The target is preprotein translocase subunit TatA from Pseudomonadota.

Target sequence: MHESSSIGSNVHNALENYLQDKEWEIVNDGSYISKNSILILKTFLNNLVNDIDEVWGLESGLILDGLYAGTADCIGVYNGKESLIDFKTAKKVKPKEWIEDYFLQCAAYANAHNVMYDTKIEQIVILMVDRNQEYKKFIVNNREFDHYTNKWKQRLIKFHNEVFK

Starting binder: MSEEEELKYLISGVRFPEGKSMKEVLEVFEKIAEIPKVEISDDELIVTVKFEGEPFLVDVVDNNMLIVGRSLEEIKKLAKALLKVL

Structure prediction before any mutation:
Amino acid sequence: MHESSSIGSNVHNALENYLQDKEWEIVNDGSYISKNSILILKTFLNNLVNDIDEVWGLESGLILDGLYAGTADCIGVYNGKESLIDFKTAKKVKPKEWIEDYFLQCAAYANAHNVMYDTKIEQIVILMVDRNQEYKKFIVNNREFDHYTNKWKQRLIKFHNEVFK
Amino acid sequence: MSEEEELKYLISGVRFPEGKSMKEVLEVFEKIAEIPKVEISDDELIVTVKFEGEPFLVDVVDNNMLIVGRSLEEIKKLAKALLKVL
């Protein structure tokens, strides 16, 4: 298993537990993975999660052969708005223009969630921490959210027509 | 597309171990399924997949994939097959 995938998994699991008021601390076993997971988790907790006003759902993944499978990290209220909230660990924080694919995936999930659960998610929040504990938040809402929703729907329509024509 | 044809697909997200390039992920799909269509870049892999006769749309970004299909049972079959190899 690569070091970065273990760090990401540790941090995601800890954040999920933190948001559920469960035991969340990562044990420092002296390894690079545990030490960096702890530092990155602290950066999330100190700087990024305070604006989560309410948690309505955390994605409990299906565990497949030791791998965690899920959809969205958190559904809730962020700065007063219904939001899909995603936590990212990265080698280096990225400018917003470089992560449009993340926004498209999040919009796809948010739209499916709205249909399935009768919600009105129109805000995507990505909270990112990198290996140097630099952090950045990205917010997509309103017209920008509609833009990604339309791109996703066009992709889905194209797939449907190609497969079932 | 009309409102009546708003698509009734299910979506499941799957996280897998980091470290594979999009080309390496594509090779995994090619081992287990028919891949009628591929769009690939350094940052994203979009595939149309036929697995055991069932079609899926899969969008891979980093170490996350969204699997779009007609039933959760079929999505789970594809996800399990992929995760054994990824």

All structures and binding effects described here come from computational prediction, and none has been measured at the bench.

## Trial 1

The variant with p.Glu6Met, p.Leu7Ser and p.Pro36Leu shows a predicted gain in affinity. In the binder's first helix, Glu6 has no steady contact, whereas Met6 packs against target Lys153, Leu156 and Ile157. Ser7 gives up leucine's contact with target His160, and Leu36 only grazes target Val163. The new hydrophobic packing is a plausible cause, though no substitution is isolated. This variant becomes the incumbent.

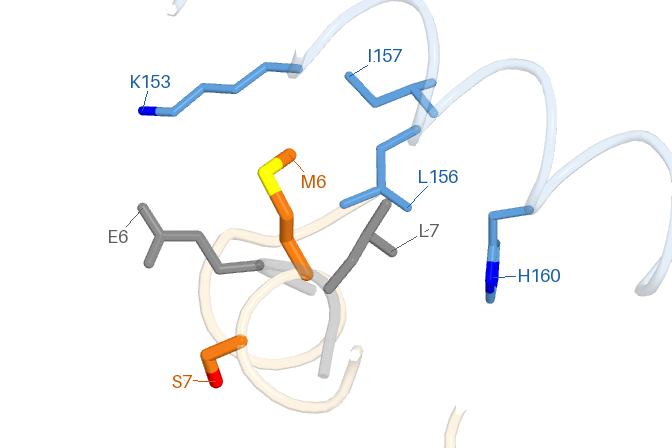
p.Glu6Met and p.Leu7Ser near target Lys153, Leu156, Ile157 and His160, with old side chains gray, new ones orange and target residues blue. These views use one predicted model apiece and draw its polar contacts as dashes; the discussion ignores those that don't recur across predictions.

## Trial 2

Together, p.Pro17Val and p.Glu44Tyr are probably neutral for modelled binding. The binder adopts a different pose, and Val17 loses a faint contact with target Ser5. Strand residue Glu44 pairs with target Arg155 but sits near the like-charged Asp101. Tyrosine removes both attraction and repulsion, which may cancel out. The incumbent stays.

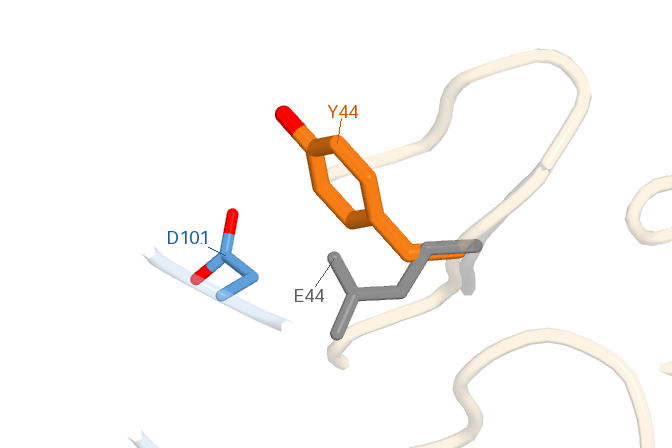
p.Glu44Tyr beside target Asp101, with the old binder laid onto the new pose.

## Trial 3

Consider p.Glu39His with p.Leu83Phe, which tends to leave predicted binding alone. His39 drops a marginal contact with target Lys158. In the binder's third helix, Leu83 rests on target Leu67, while the bulkier Phe83 merely brushes Leu67 and Tyr68. Neither substitution is kept.

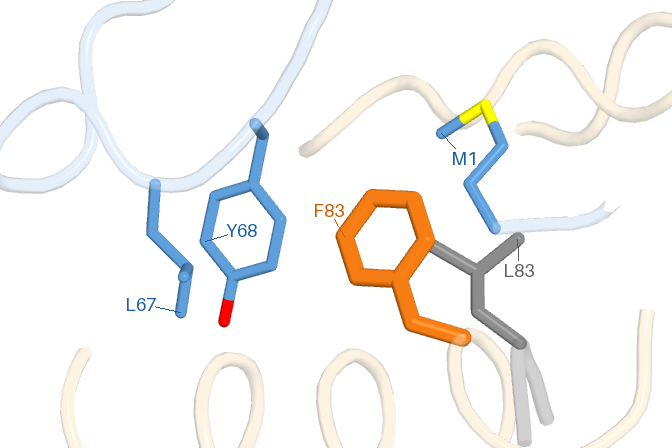
p.Leu83Phe near target Leu67 and Tyr68.

## Trial 4

Carrying p.Glu18Arg, p.Leu57Ile and p.Ala79Pro, the modelled complex appears far less stable than the incumbent. It cannot be placed reliably, so its contacts are unknown. In the incumbent, Glu18 hydrogen-bonds to the backbone of target Ser5, and Leu57 lies against target Trp152, Arg155 and Phe159. Either could be disturbed, and proline at 79 may break the binder's third helix.

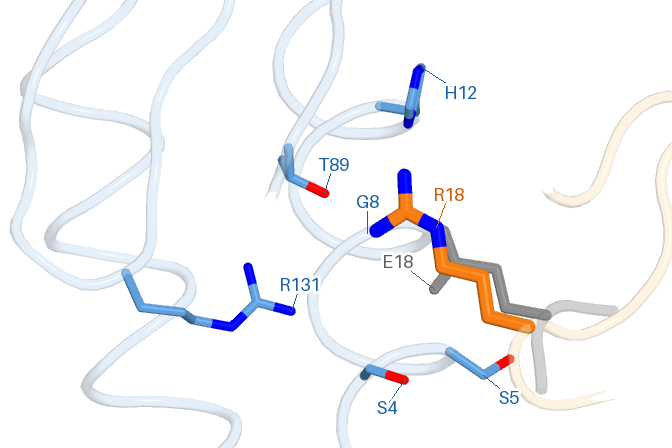
p.Glu18Arg near target Ser4 and Ser5, with the variant laid onto the earlier design's pose.

## Trial 5

When introduced together, p.Met6Thr, p.Arg15Asn and p.Leu72Trp are predicted to impair binding severely. The pose shifts, and Thr6 exchanges methionine's hydrophobic packing for a backbone hydrogen bond to target Gly66. Asn15 loses arginine's contact with target His12 and its salt bridge to Asp73, while Trp72 only skims target Ala69 and Gly70. With two anchoring contacts gone at once, the blame cannot be divided.

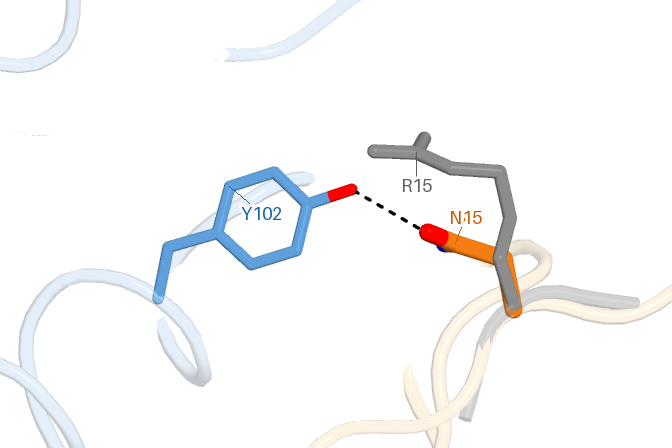
p.Arg15Asn near target Tyr102, with the old binder laid onto the new pose.

## Trial 6

In the model, p.Ser12Pro, p.Arg15Glu and p.Pro55Glu render the binder much less sticky. The pose changes, and Glu15 faces the target's acidic Glu59 and Asp73 where arginine offered a complementary charge. Repulsion probably contributes, and Pro12 may also distort the binder's first strand. Glu55 keeps proline's contact with target Val163.

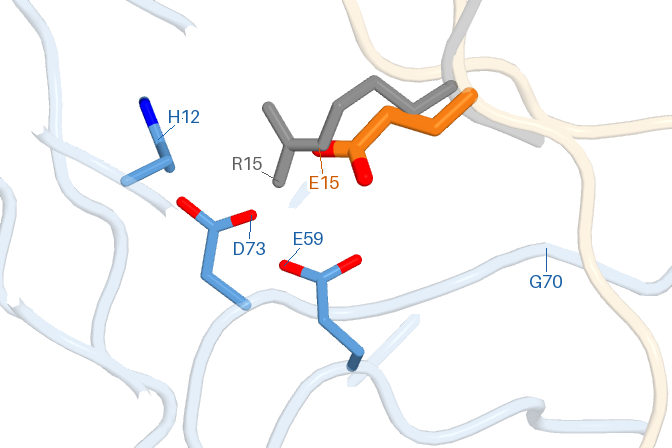
p.Arg15Glu near target Glu59 and Asp73.

## Trial 7

The variant with p.Ile11Val and p.Gly13Met gives a computed gain in affinity. Both sit in the binder's first strand. Gly13 offers only a backbone hydrogen bond to target Gly70, whereas Met13 reaches target Gln105 and Tyr109. The smaller Val11 keeps target Ala112 and trades Ala108 and Trp152 for Tyr109. Methionine likely fills space that glycine leaves empty, though valine may share the credit. Both enter the incumbent.

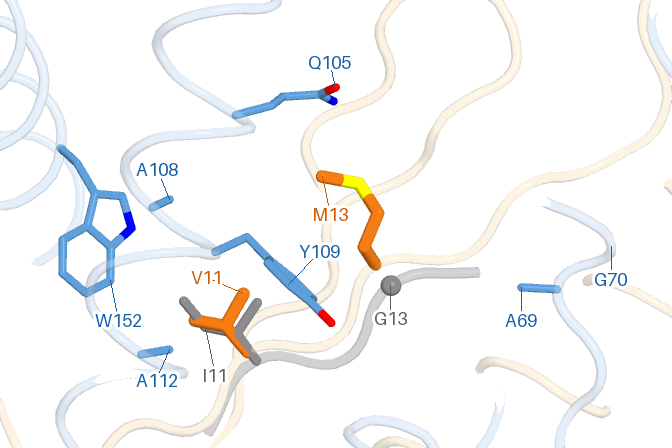
p.Ile11Val and p.Gly13Met near target Gln105, Tyr109 and Ala112.

## Trial 8

For p.Glu44His with p.Leu72Asp, the prediction is a probably neutral change. His44 gives up the salt bridge to target Arg155 but replaces the repulsion from Asp101 with a hydrogen bond, apparently an even trade. Binder position 72 makes no lasting contact with either side chain. The incumbent is unchanged.

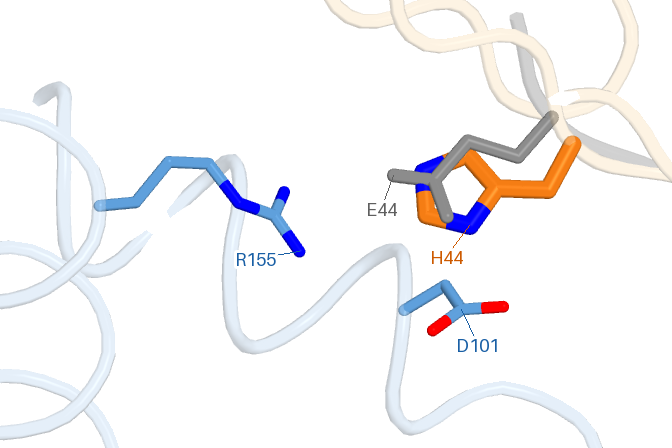
p.Glu44His beside target Asp101 and Arg155.

## Trial 9

Take p.Phe56Leu with p.Asn64Thr, a pair that tends to improve predicted binding. Their own contacts do not explain it: Leu56 still grazes target Phe159, and Thr64 retains the packing on target Tyr102 and the backbone hydrogen bond to Gln105. These strand substitutions may reseat the binder's sheet, since its Glu54 and Arg70 now reach target Phe164 and its Leu57 reaches Trp152. Both are carried forward.

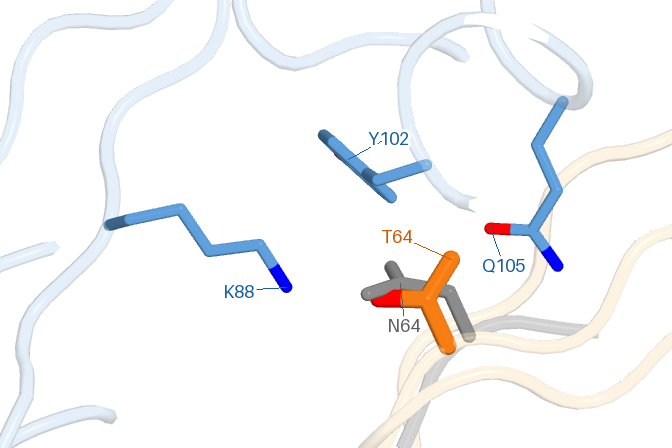
p.Asn64Thr near target Tyr102 and Gln105.

## Trial 10

With p.Tyr9Met, p.Glu44Gln and p.Leu72Met, the predicted complex looks less stable than the incumbent. The binder's loop residue Tyr9 lies against target Leu156, Phe159 and His160 and hydrogen-bonds to that histidine. Met9 keeps only Leu156 and Phe159. Gln44 loses the bridge to target Arg155, and Met72 brushes target Met116. Because earlier variants tolerate losing that bridge, position 9 is the likelier cause.

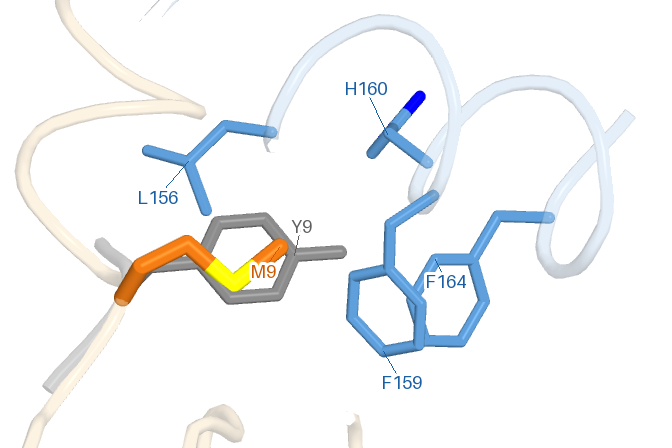
p.Tyr9Met near target Leu156, Phe159 and His160.

## Trial 11

Introducing p.Ser7Leu and p.Met13Arg impairs modelled binding. In the incumbent, Met13 packs on target Thr71, Tyr102 and Tyr109, with backbone hydrogen bonds to Gly70 and Thr71. Arg13 gains salt bridges to target Asp73 and Asp86 and a hydrogen bond to Tyr102, but loses the backbone pairing. Leu7 adds packing on target Val115. The new contacts apparently fail to repay the lost pairing and the cost of partly burying a charge.

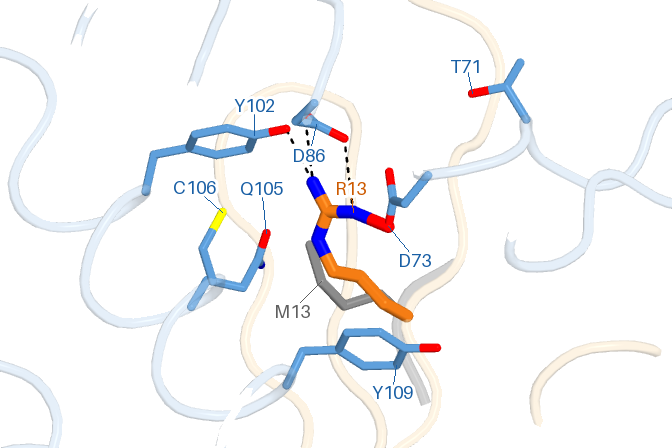
p.Met13Arg near target Asp73, Asp86, Tyr102 and Tyr109.

## Trial 12

Combining p.Tyr9Leu and p.Val68Ile is expected to make the binder far less sticky. Leu9 holds only target Leu156, losing Phe159 and His160, while Ile68 packs on target Trp152 as valine does. This again suggests that position 9 needs tyrosine's reach and hydroxyl, although the extra bulk at 68 could also matter.

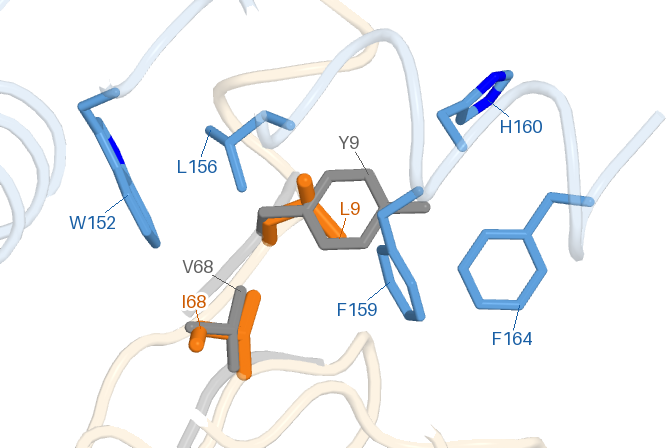
p.Tyr9Leu and p.Val68Ile near target Trp152, Leu156, Phe159 and His160.

## Trial 13

The variant with p.Leu56Phe and p.Val61Tyr shows a predicted loss in affinity. Restored Phe56 hardly touches target Phe159, and Tyr61 keeps valine's contacts with target Asp101 and Tyr102 but loses Gln105. The binder's Glu54 and Leu57 also lose the contacts gained in trial 9. The reversion, a ring too large for position 61, or both could be responsible.

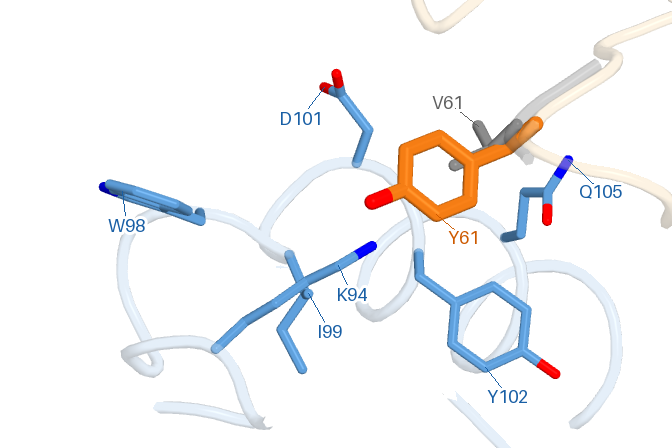
p.Val61Tyr near target Asp101, Tyr102 and Gln105.

## Trial 14

By prediction, p.Phe51Tyr with p.Leu72Glu is probably a neutral change. Neither binder position, one in a loop and one in the third helix, engages the target steadily before or after, so the added polarity has little to act on. The incumbent stands.

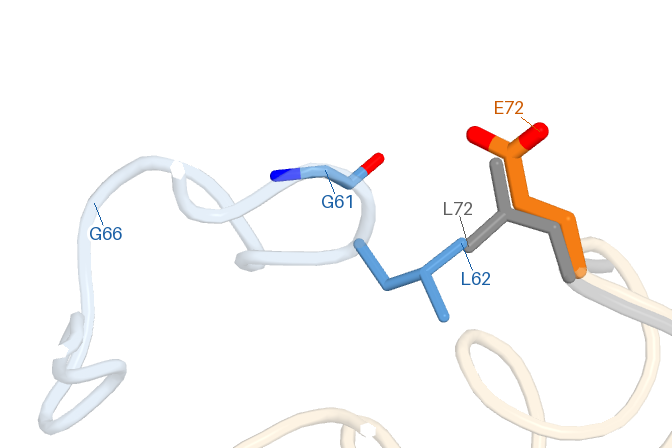
p.Leu72Glu with target Gly61, Leu62 and Gly66.

## Trial 15

Consider p.Ser12Gln, p.Arg15Ser and p.Leu66Ser, which together tend to leave computed binding alone. Ser15 touches target Gly70 but forfeits arginine's salt bridges to Glu59, Asp73 and Asp86. Ser66 loses target Trp152 and most of its contact with Gln105. New packing may compensate, as Gln12 meets target Ile63 and binder Val11 gains Ala108 and Trp152. Arg15 thus seems replaceable in this combination, but the incumbent stays.

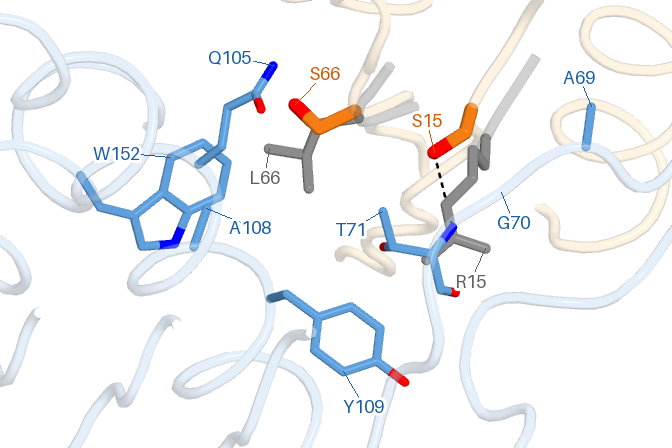
p.Arg15Ser and p.Leu66Ser near target Gly70, Gln105 and Trp152.

## Trial 16

Carrying p.Tyr9His, p.Pro55His and p.Val68Thr, the complex is predicted to be far less stable than the incumbent. His9 retains only target Leu156, so a smaller aromatic ring does not reproduce tyrosine's contacts. His55 keeps target Val163 and swaps Phe164 for Phe159, and Thr68 puts a polar group against target Trp152. All three may weaken the fit to this largely hydrophobic face.

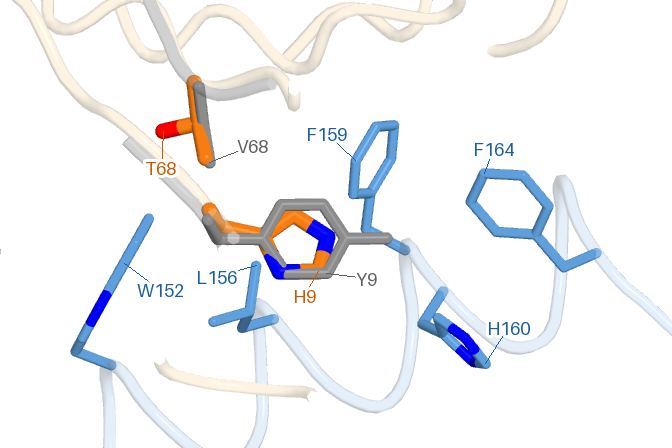
p.Tyr9His and p.Val68Thr near target Trp152, Leu156, Phe159 and His160.

## Trial 17

When introduced into the incumbent, p.Glu44Asp and p.Leu72Ala have essentially no predicted effect on binding. The shorter Asp44 preserves both the bridge to target Arg155 and the repulsion from Asp101, and Ala72, like leucine, has no steady partner. Neither is adopted.

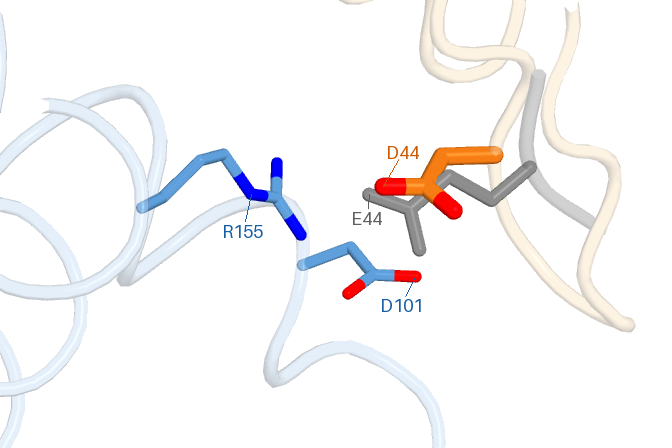
p.Glu44Asp beside target Asp101 and Arg155.

## The final design and what the target favors

The best design is the incumbent from trial 9, combining p.Glu6Met, p.Leu7Ser, p.Pro36Leu, p.Ile11Val, p.Gly13Met, p.Phe56Leu and p.Asn64Thr. It is predicted to bind far better than the starting binder, with a confidently modelled interface.

Final binder: MSEEEMSKYLVSMVRFPEGKSMKEVLEVFEKIAEILKVEISDDELIVTVKFEGEPLLVDVVDNTMLIVGRSLEEIKKLAKALLKVL

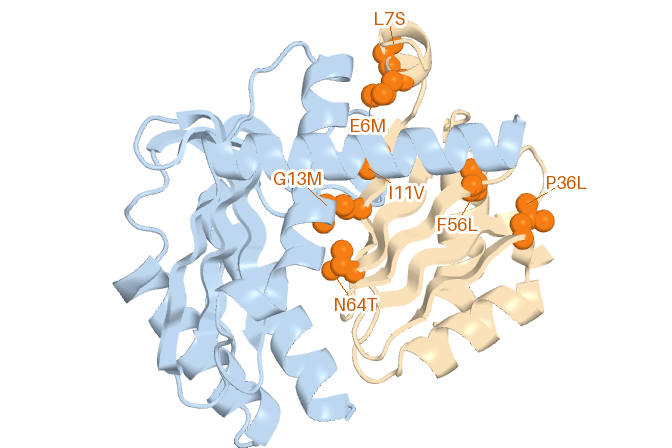
The final complex, with the target pale blue, the binder pale orange and side chains that differ from the start as orange spheres.

The predictions favor hydrophobic coverage of the target helical face from Trp152 to Phe164, supplied by binder Met6, Tyr9, Pro55, Leu57 and Val68. Tyrosine at 9 has the strongest support, since every variant replacing it fares worse, though always alongside other substitutions.

Around target Tyr102, Gln105 and Tyr109, they favor uncharged side chains: methionine at binder position 13, with its backbone paired to target Gly70 and Thr71, and compact residues at 11, 61 and 64. Arg15 complements the target's acidic Glu59, Asp73 and Asp86, although serine is tolerated in one combination. Binder positions 44 and 72 accept varied chemistry.

Within the limits of these combined substitutions, the predictions argue against an acid at 15, arginine at 13, a bulky ring at 61 and new prolines in the binder's strands or helices.